User: A tryptophan on a loop stands out at this site on ribosome-recycling factor, the protein that helps release ribosomes after translation. How does this 70-residue minibinder meet it?

Target: MQDVIKEAKKSFVGIVAWFREEVSSLRTGRATPALVEDLEVESYGSKMPLKHVASISTPDARTIVIQPWDKSVLEGIAKAIENSSLSLQPIADQDVIRIALPQLTEERRKGLVKILNEKAEDARVRSRREREEALKTLERLEKEHTINEDEKFRGKAELQKEMDVFNAALDEARKKKETEIEEI

Starting binder: SAADAADEREIRRMFPYFIRVPRKVLEFAEQGRISEDFAAEIIEEHLEAFIAGVRRVRRRQRRRRAAAAQ

Folding the sequences together gives this model.
């Protein structure tokens, strides 16, 4: 009986981990250094990635700030961004370069939330299948007299407790990502 | 010569940059704003780029002198 619950819990933890990985890979267009950090910047006859010639920060979800280690490469950085296929417009302001990312359209935002909810439902379907398999195993064990009726009842109650933990974890992860999408 | 003067100007322009960047990067690392390992990576790449730049100038000078001796 303990092995049935242990296996179900392991499955539920795996499903939540799968969901978290799936939502972390959603492309939201949020400002991250990764969008620009590998752009090649030419300075003094050498080519270096942007992350080696400047400090890159993202003060909010739509803004990238690039602070060159030395102001002599500021124009080279701006040109590298302008010439990139990223279609970004750098704005030089004294010693820094700012990039404002376009806000998500409402249509795109709704599309991302729809995909998020679809992945959450997939996780819920998988968890219900795992619950059904565990219930079938508990019924079989009782029929074989490996567990008694009281043990089956307690197993079902413990299984429901683990399902509740799963649903809470899944909903928390979904809500967190939905809030992130709405901030973009 | 004009070519020699251009080479000297190139070195004179690049040397201060390759000194200022390591200094600035070390300041950030001392302040804890970047890791010591990342600072060392940036410094190493800049020093290698400077050496490569000096070598390019020296190779160019050697080629000019070889051509003039023919």
């Amino acid at each position: 009986m303990q092995d049935v619950i242990k296996e179900a819990k392991k499955s539920f933890v795996g499903i939540v981990a799968w969901f978290r990985e799936e939502v972390s890979s959603l492309r939201t267009g949020r400002a991250t250094p990764a969008l620009v950090e590998d752009l090649e910047v030419e300075s003094y006859g050498s080519k270096m990635p942007l992350k080696h010639v400047a400090s890159i920060s993202t003060p909010d979800a739509r803004t990238i700030v690039i602070q060159p280690w030395d102001k002599s490469v500021l124009e080279g950085i701006a040109k590298a961004i302008e010439n990139s296929s990223l279609s970004l417009q750098p704005i030089a302001d004294q010693d820094v370069i700012r990039i404002a990312l376009p806000q998500l359209t409402e249509e795109r935002r709704k599309g991302l939330v729809k995909i998020l909810n679809e992945k959450a439902e997939d996780a819920r379907v998988r968890s219900r299948r795992e619950r059904e398999e565990a219930l079938k195993t508990l019924e079989r064990l009782e029929k074989e007299h490996t567990i008694n009726e009281d043990e089956k009842f307690r197993g079902k109650a413990e299984l429901q407790k683990e399902m509740d933990v799963f649903n809470a974890a899944l909903d928390e992860a979904r809500k967190k990502k939905e809030t992130e999408i709405e901030e973009i | 010569s004009a070519a020699d003067a251009a080479d000297e100007r190139e070195i004179r322009r690049m040397f201060p940059y390759f000194i200022r960047v390591p200094r600035k990067v070390l300041e950030f690392a001392e302040q804890g704003r970047i890791s010591e390992d990342f600072a060392a990576e940036i410094i190493e790449e800049h020093l290698e780029a400077f050496i490569a730049g000096v070598r390019r100038v020296r190779r160019r000078q050697r080629r000019r002198r070889a051509a003039a001796a023919q």

Reply: That is the target's W69, surrounded by binder V21, V25, F28, I34 and I42. The target's Y44, on another loop, touches binder R13, M14, Y17 and F18. Binder R20 forms a salt bridge with target D70, and the binder's second helix runs past target M48 and H52. All structures and binding effects here are computed predictions, not laboratory measurements.

User: Take that as the working design, replaced only when a mutant outranks it. What does binder R56→I do?

Reply: It ranks far worse. R56, in the second helix, hydrogen-bonds to the backbone of target Y44 and rests against G45. Isoleucine is shorter and has no side-chain donor, and the mutant has no reliable pose. That polar link probably helps position the binder.

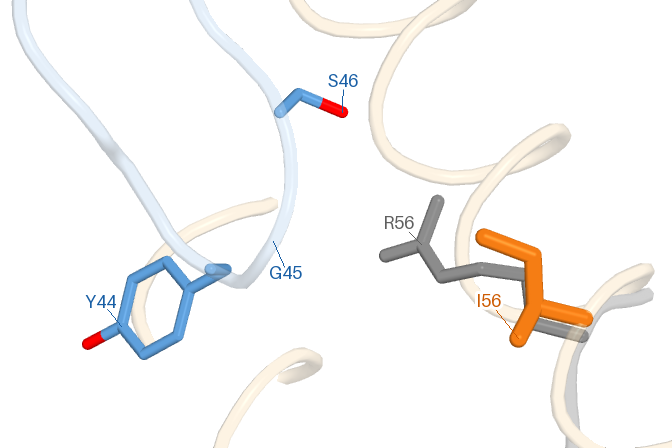
R56→I near target Y44, G45 and S46, with the old side chain gray, the new one orange and the target blue. In every panel, a dashed line is a polar contact in that particular model; the discussion ignores those that don't recur across predictions.

User: And binder H46→R, in the same helix?

Reply: The modelled interface deteriorates sharply. H46 lies against target M48, whereas with arginine the binder cannot be placed with confidence. A long, charged side chain may not fit here.

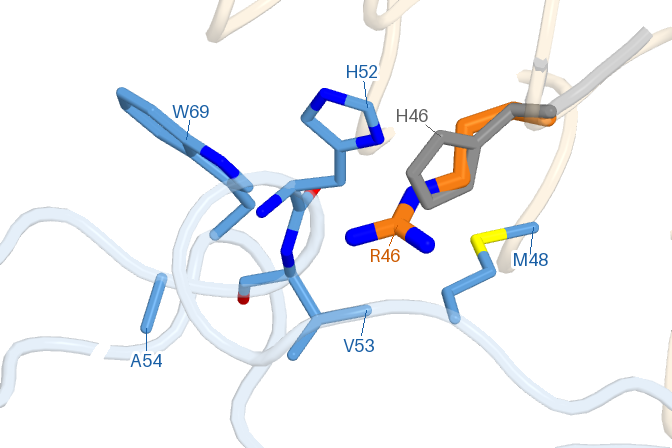
H46→R, laid onto the earlier design's pose, near target M48, H52 and W69.

User: What about its neighbour, E45→R?

Reply: Predicted affinity rises, and this becomes the working design. Binder E45 touches target M48 and H52. Arginine keeps the M48 contact and hydrogen-bonds to the backbone of target K47, which glutamate cannot do with a carbonyl. Either that bond or removing the acid could account for the gain.

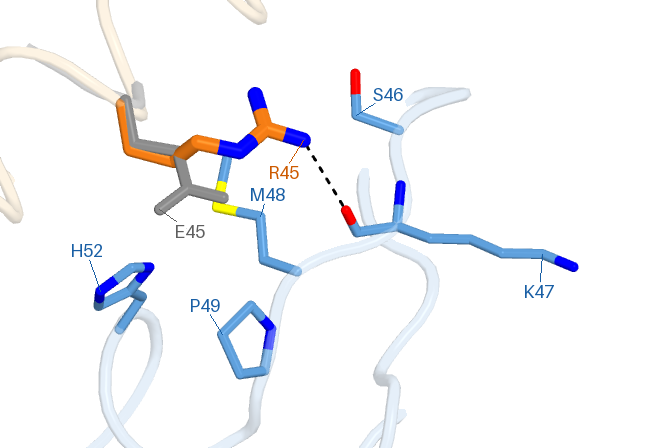
E45→R beside target K47, M48 and H52.

User: How do binder F28→Y and F38→D fare together?

Reply: They rank better, and both are carried forward. In the first helix, Y28 keeps phenylalanine's contact with target W69 and also reaches S55, a plausible partner for a ring with a polar tip. In the second, D38 gives up phenylalanine's contacts with target K51 and H52.

Elsewhere, binder H46 now packs against and hydrogen-bonds to target Y44, and binder R20 settles against target D70. Binder E41 leaves target H52, and binder R45 loses its bond to target K47. Neither change can be credited alone.

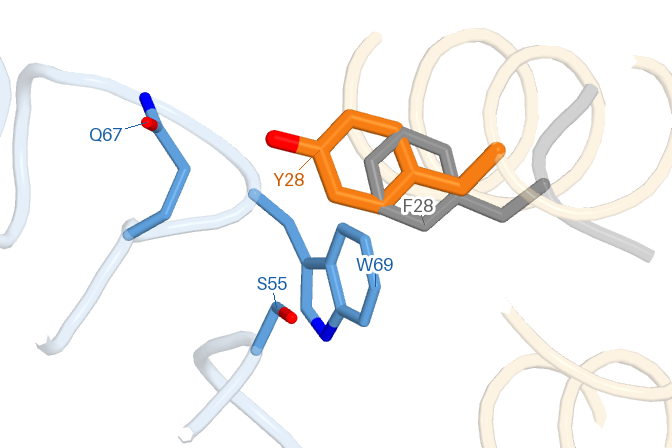
F28→Y beside target S55, Q67 and W69.

User: What happens with binder P22→K and F50→Y?

Reply: The modelled interface improves, so both join the working design. Position 22 has no lasting target contact before or after, and either ring at 50 lies against target Y44. The contacts don't explain the gain. Removing a proline may steady the first helix, but that effect isn't isolated.

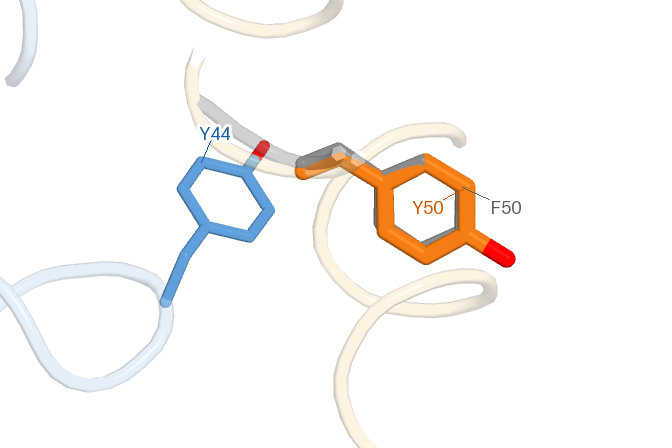
F50→Y beside target Y44.

User: Suppose binder Y17→W, in the first helix?

Reply: Predicted affinity falls steeply. In the working design, Y17 hydrogen-bonds to target S43 and touches Y44, D70 and V73. Tryptophan retains only Y44 and D70. Binder F18 and H46 also lose target Y44, although binder E41 regains a bond to target H52. The larger ring seems to disturb the packing around it.

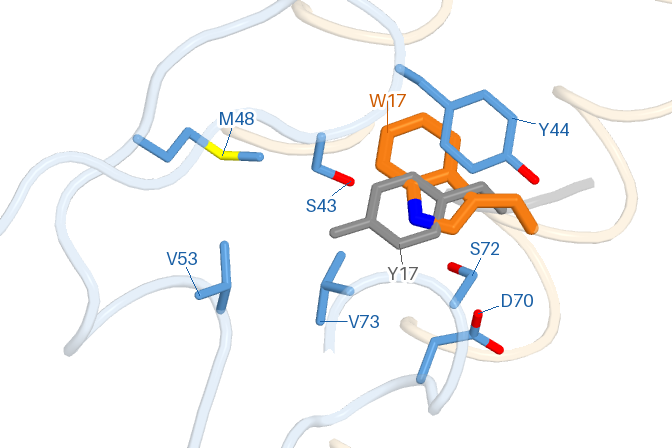
Y17→W among target S43, Y44, D70 and V73.

User: What of binder H46→W with R56→H?

Reply: That mutant ranks much worse and yields no dependable pose. By now H46 hydrogen-bonds to target Y44 and the H52 backbone while touching Y44 and M48, and binder R56 bonds to the backbone of target Y44 and G45. Tryptophan may crowd the first site and histidine may fall short of the second; either could suffice.

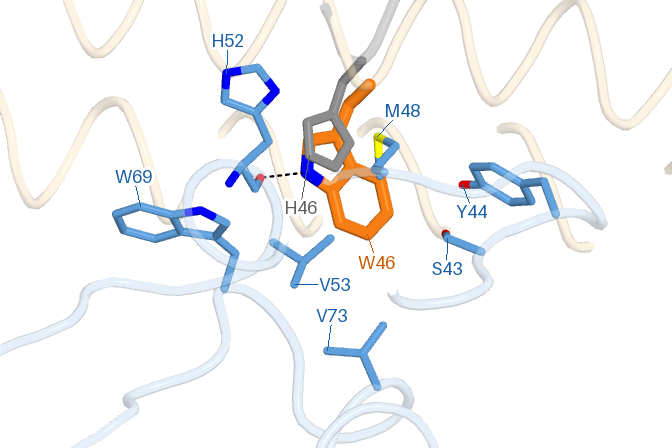
H46→W near target Y44, M48 and H52.

User: How about binder R45→Q?

Reply: The ranking is essentially unchanged, so R45 stays. Arginine now lies against target H52, and glutamine does likewise. A positive charge appears unnecessary, which suggests the earlier gain owed something to removing glutamate.

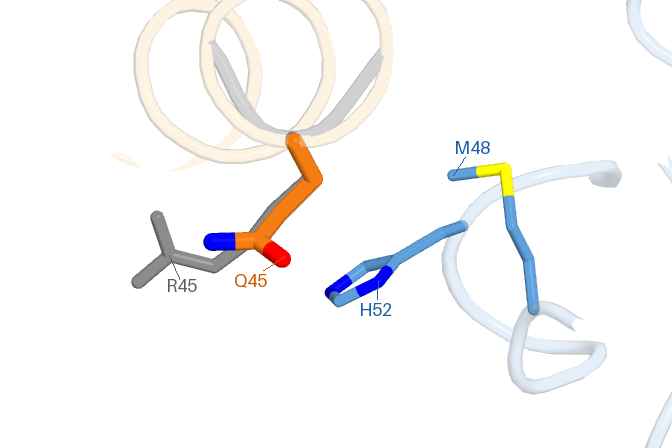
R45→Q beside target M48 and H52.

User: And binder E10→S with M14→A, early in the first helix?

Reply: The modelled interface deteriorates. E10 only grazes target G45, and serine makes no regular contact. M14 packs against target Y44, which alanine hardly reaches, and binder F18 and H46 lose that ring too. Losing methionine's nonpolar bulk is the likelier cause, though the changes aren't separated.

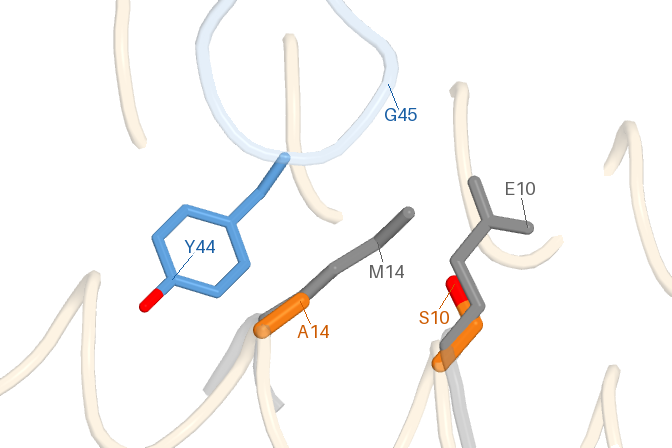
M14→A and E10→S near target Y44 and G45.

User: What comes of binder K24→I and H46→Y?

Reply: Predicted affinity drops heavily, and no convincing pose emerges. In the working design, the lysine lies along target W69, and the histidine bonds to target Y44 and the H52 backbone. Tyrosine may be too long to reproduce those bonds, but the branched isoleucine could also contribute.

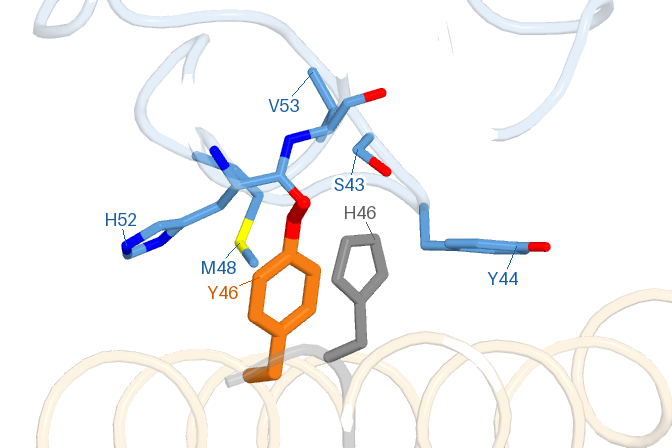
H46→Y near target Y44, M48 and H52.

User: Consider binder R20→E with A49→R.

Reply: It ranks far worse. Glutamate in the first helix replaces the salt bridge to target D70 with a meeting of negative charges. In the second helix, R49 keeps alanine's contact with target Y44, reaches M48, and hydrogen-bonds to target S46 and the K47 backbone. Meanwhile binder F18 loses target Y44, and binder R56 loses its bond to target G45. Repulsion is a plausible cause, as is displacement by the new arginine.

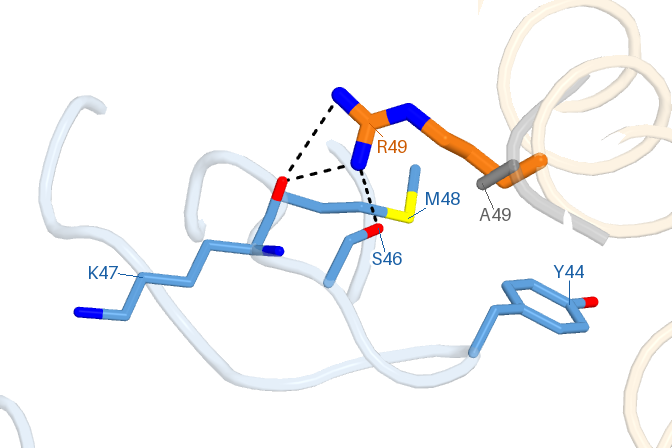
A49→R among target Y44, S46, K47 and M48.

User: What do binder K24→V and V25→I do?

Reply: The modelled interface deteriorates greatly. Both positions still touch target W69, but binder I34 loses it, and binder Y28 loses target S55. Reshaping these side chains apparently unsettles their neighbours, so nonpolar character alone doesn't seem enough around the tryptophan.

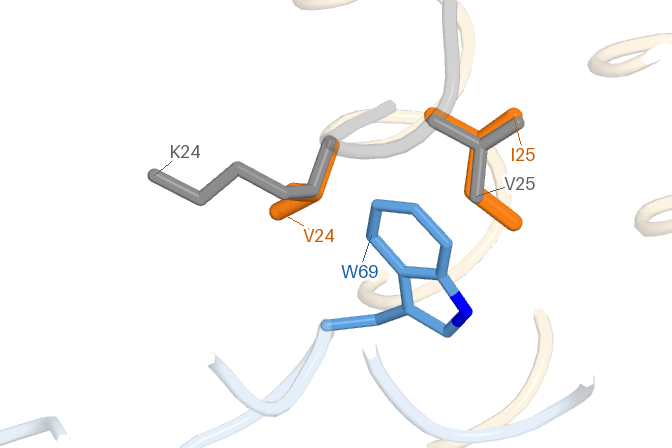
K24→V and V25→I beside target W69.

User: And binder H46→N?

Reply: Predicted affinity holds about level, and H46 stays. Asparagine gives up target M48 but preserves the packing on Y44 and the hydrogen bonds to Y44 and the H52 backbone. Set against arginine and the large rings, this suggests a need for a compact hydrogen-bonding side chain.

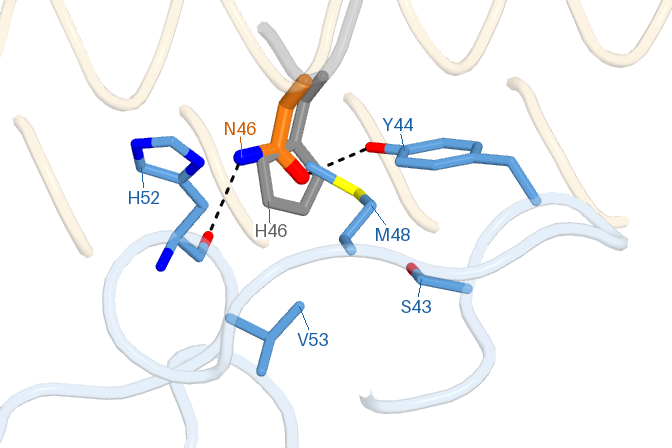
H46→N among target Y44, M48 and H52.

User: What about binder E10→K with Y50→G?

Reply: The pair ranks much worse. Lysine loses glutamate's faint contact with target G45, and glycine removes the ring lying against target Y44. Binder F18 and H46 also part from Y44, while binder E41 gains a bond to target H52. Glycine could both leave a gap and loosen the helix, though lysine's share is unknown.

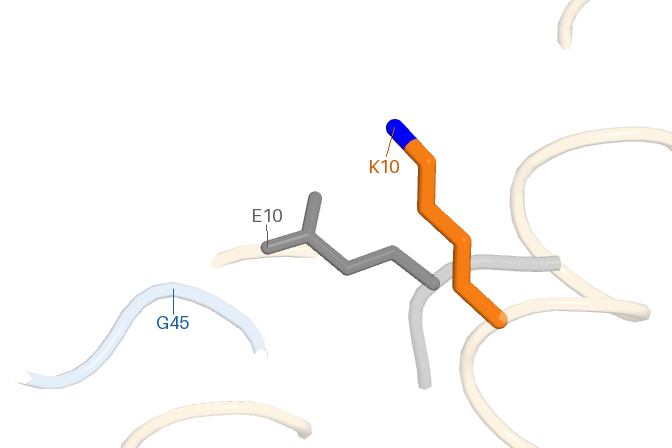
E10→K near target G45.

User: How does binder Y17→F compare?

Reply: The modelled interface is about as good, and Y17 remains. Phenylalanine lacks the hydrogen bond to target S43 but still touches Y44, D70 and V73. Given the tryptophan result, ring size and shape seem to matter more than the hydroxyl.

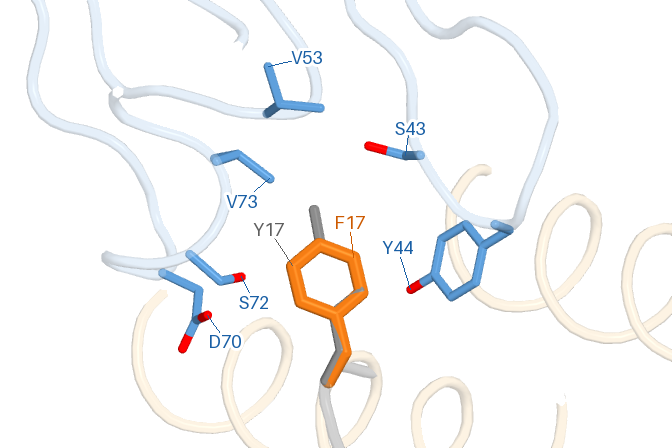
Y17→F among target S43, Y44, D70 and V73.

User: What happens with binder V21→Y and H46→I?

Reply: Predicted affinity falls a long way, with no trustworthy pose. V21 sits against target W69, where tyrosine may be too large. Isoleucine cannot supply histidine's bonds to target Y44 and the H52 backbone. Their effects can't be told apart.

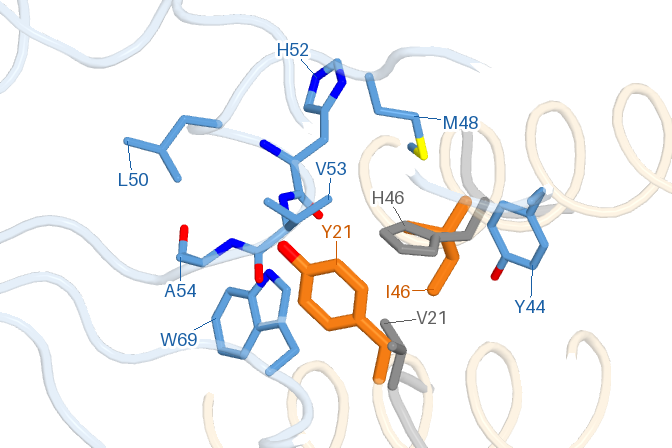
H46→I and V21→Y, laid onto the earlier design's pose, near target Y44, H52 and W69.

User: And binder V21→G with H46→F?

Reply: This ranks far worse too, and its placement is uncertain. Glycine removes the side chain that meets target W69, while phenylalanine offers a ring without histidine's polar atoms for target Y44 and H52. Both contact areas may suffer.

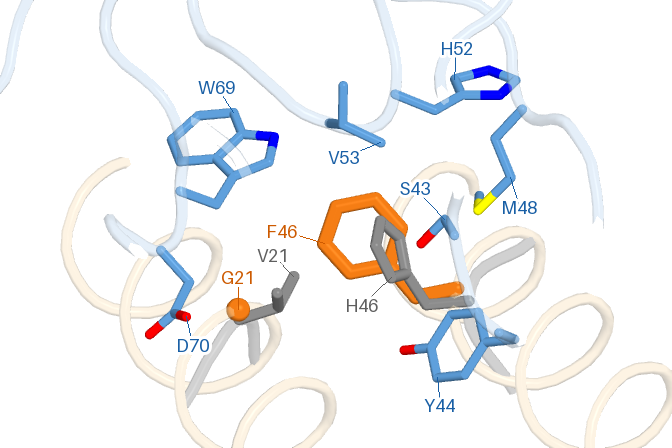
H46→F and V21→G, laid onto the earlier design's pose, near target Y44, H52 and W69.

User: What about binder V21→A with Y28→L?

Reply: The modelled interface deteriorates severely. Alanine loses valine's contact with target W69 and merely brushes Y44. Leucine keeps W69 but misses target S55, which tyrosine reaches. Binder I34 also leaves target W69, and binder R45 leaves target H52. Together, the smaller side chains probably underfill the space around the tryptophan.

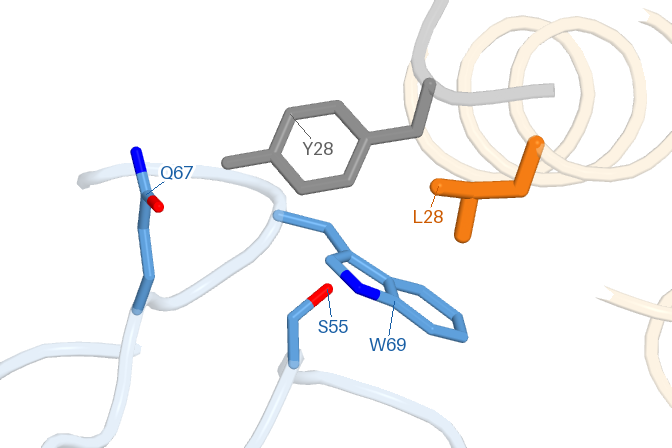
Y28→L beside target S55, Q67 and W69.

User: Which design is best overall, and what does this target want?

Reply: The working design carrying P22→K, F28→Y, F38→D, E45→R and F50→Y ranks far better than the start, with a confidently predicted interface.

Final binder: SAADAADEREIRRMFPYFIRVKRKVLEYAEQGRISEDDAAEIIERHLEAYIAGVRRVRRRQRRRRAAAAQ

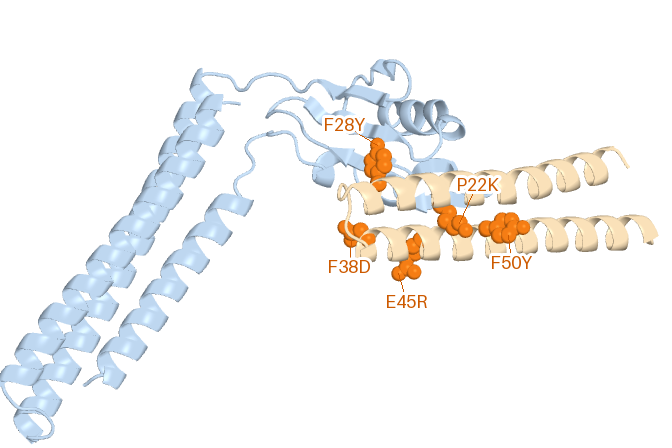
The final complex, with the target pale blue, the binder pale orange and side chains that differ from the start as orange spheres.

The predictions favor close-fitting cover for the target's Y44 and W69. Around Y44, that means binder M14, F18, small A49 and aromatic Y50, with tyrosine or phenylalanine at 17. Around W69, it means binder V21, K24, V25, Y28, I34 and I42, although the evidence for these comes from paired changes or contacts alone.

On the polar side, they favor histidine or asparagine at binder 46 for target Y44 and the H52 backbone, binder R56 for the backbone of target Y44 and G45, and binder R20 opposite target D70. Binder 45 accepts arginine or glutamine.

The clearest things to avoid in the binder are tryptophan at 17, arginine at 46 and isoleucine at 56. Paired changes also argue against large rings or nonpolar residues at 46, an acid facing target D70, and trimming or reshaping the side chains that enclose the target's Y44 and W69.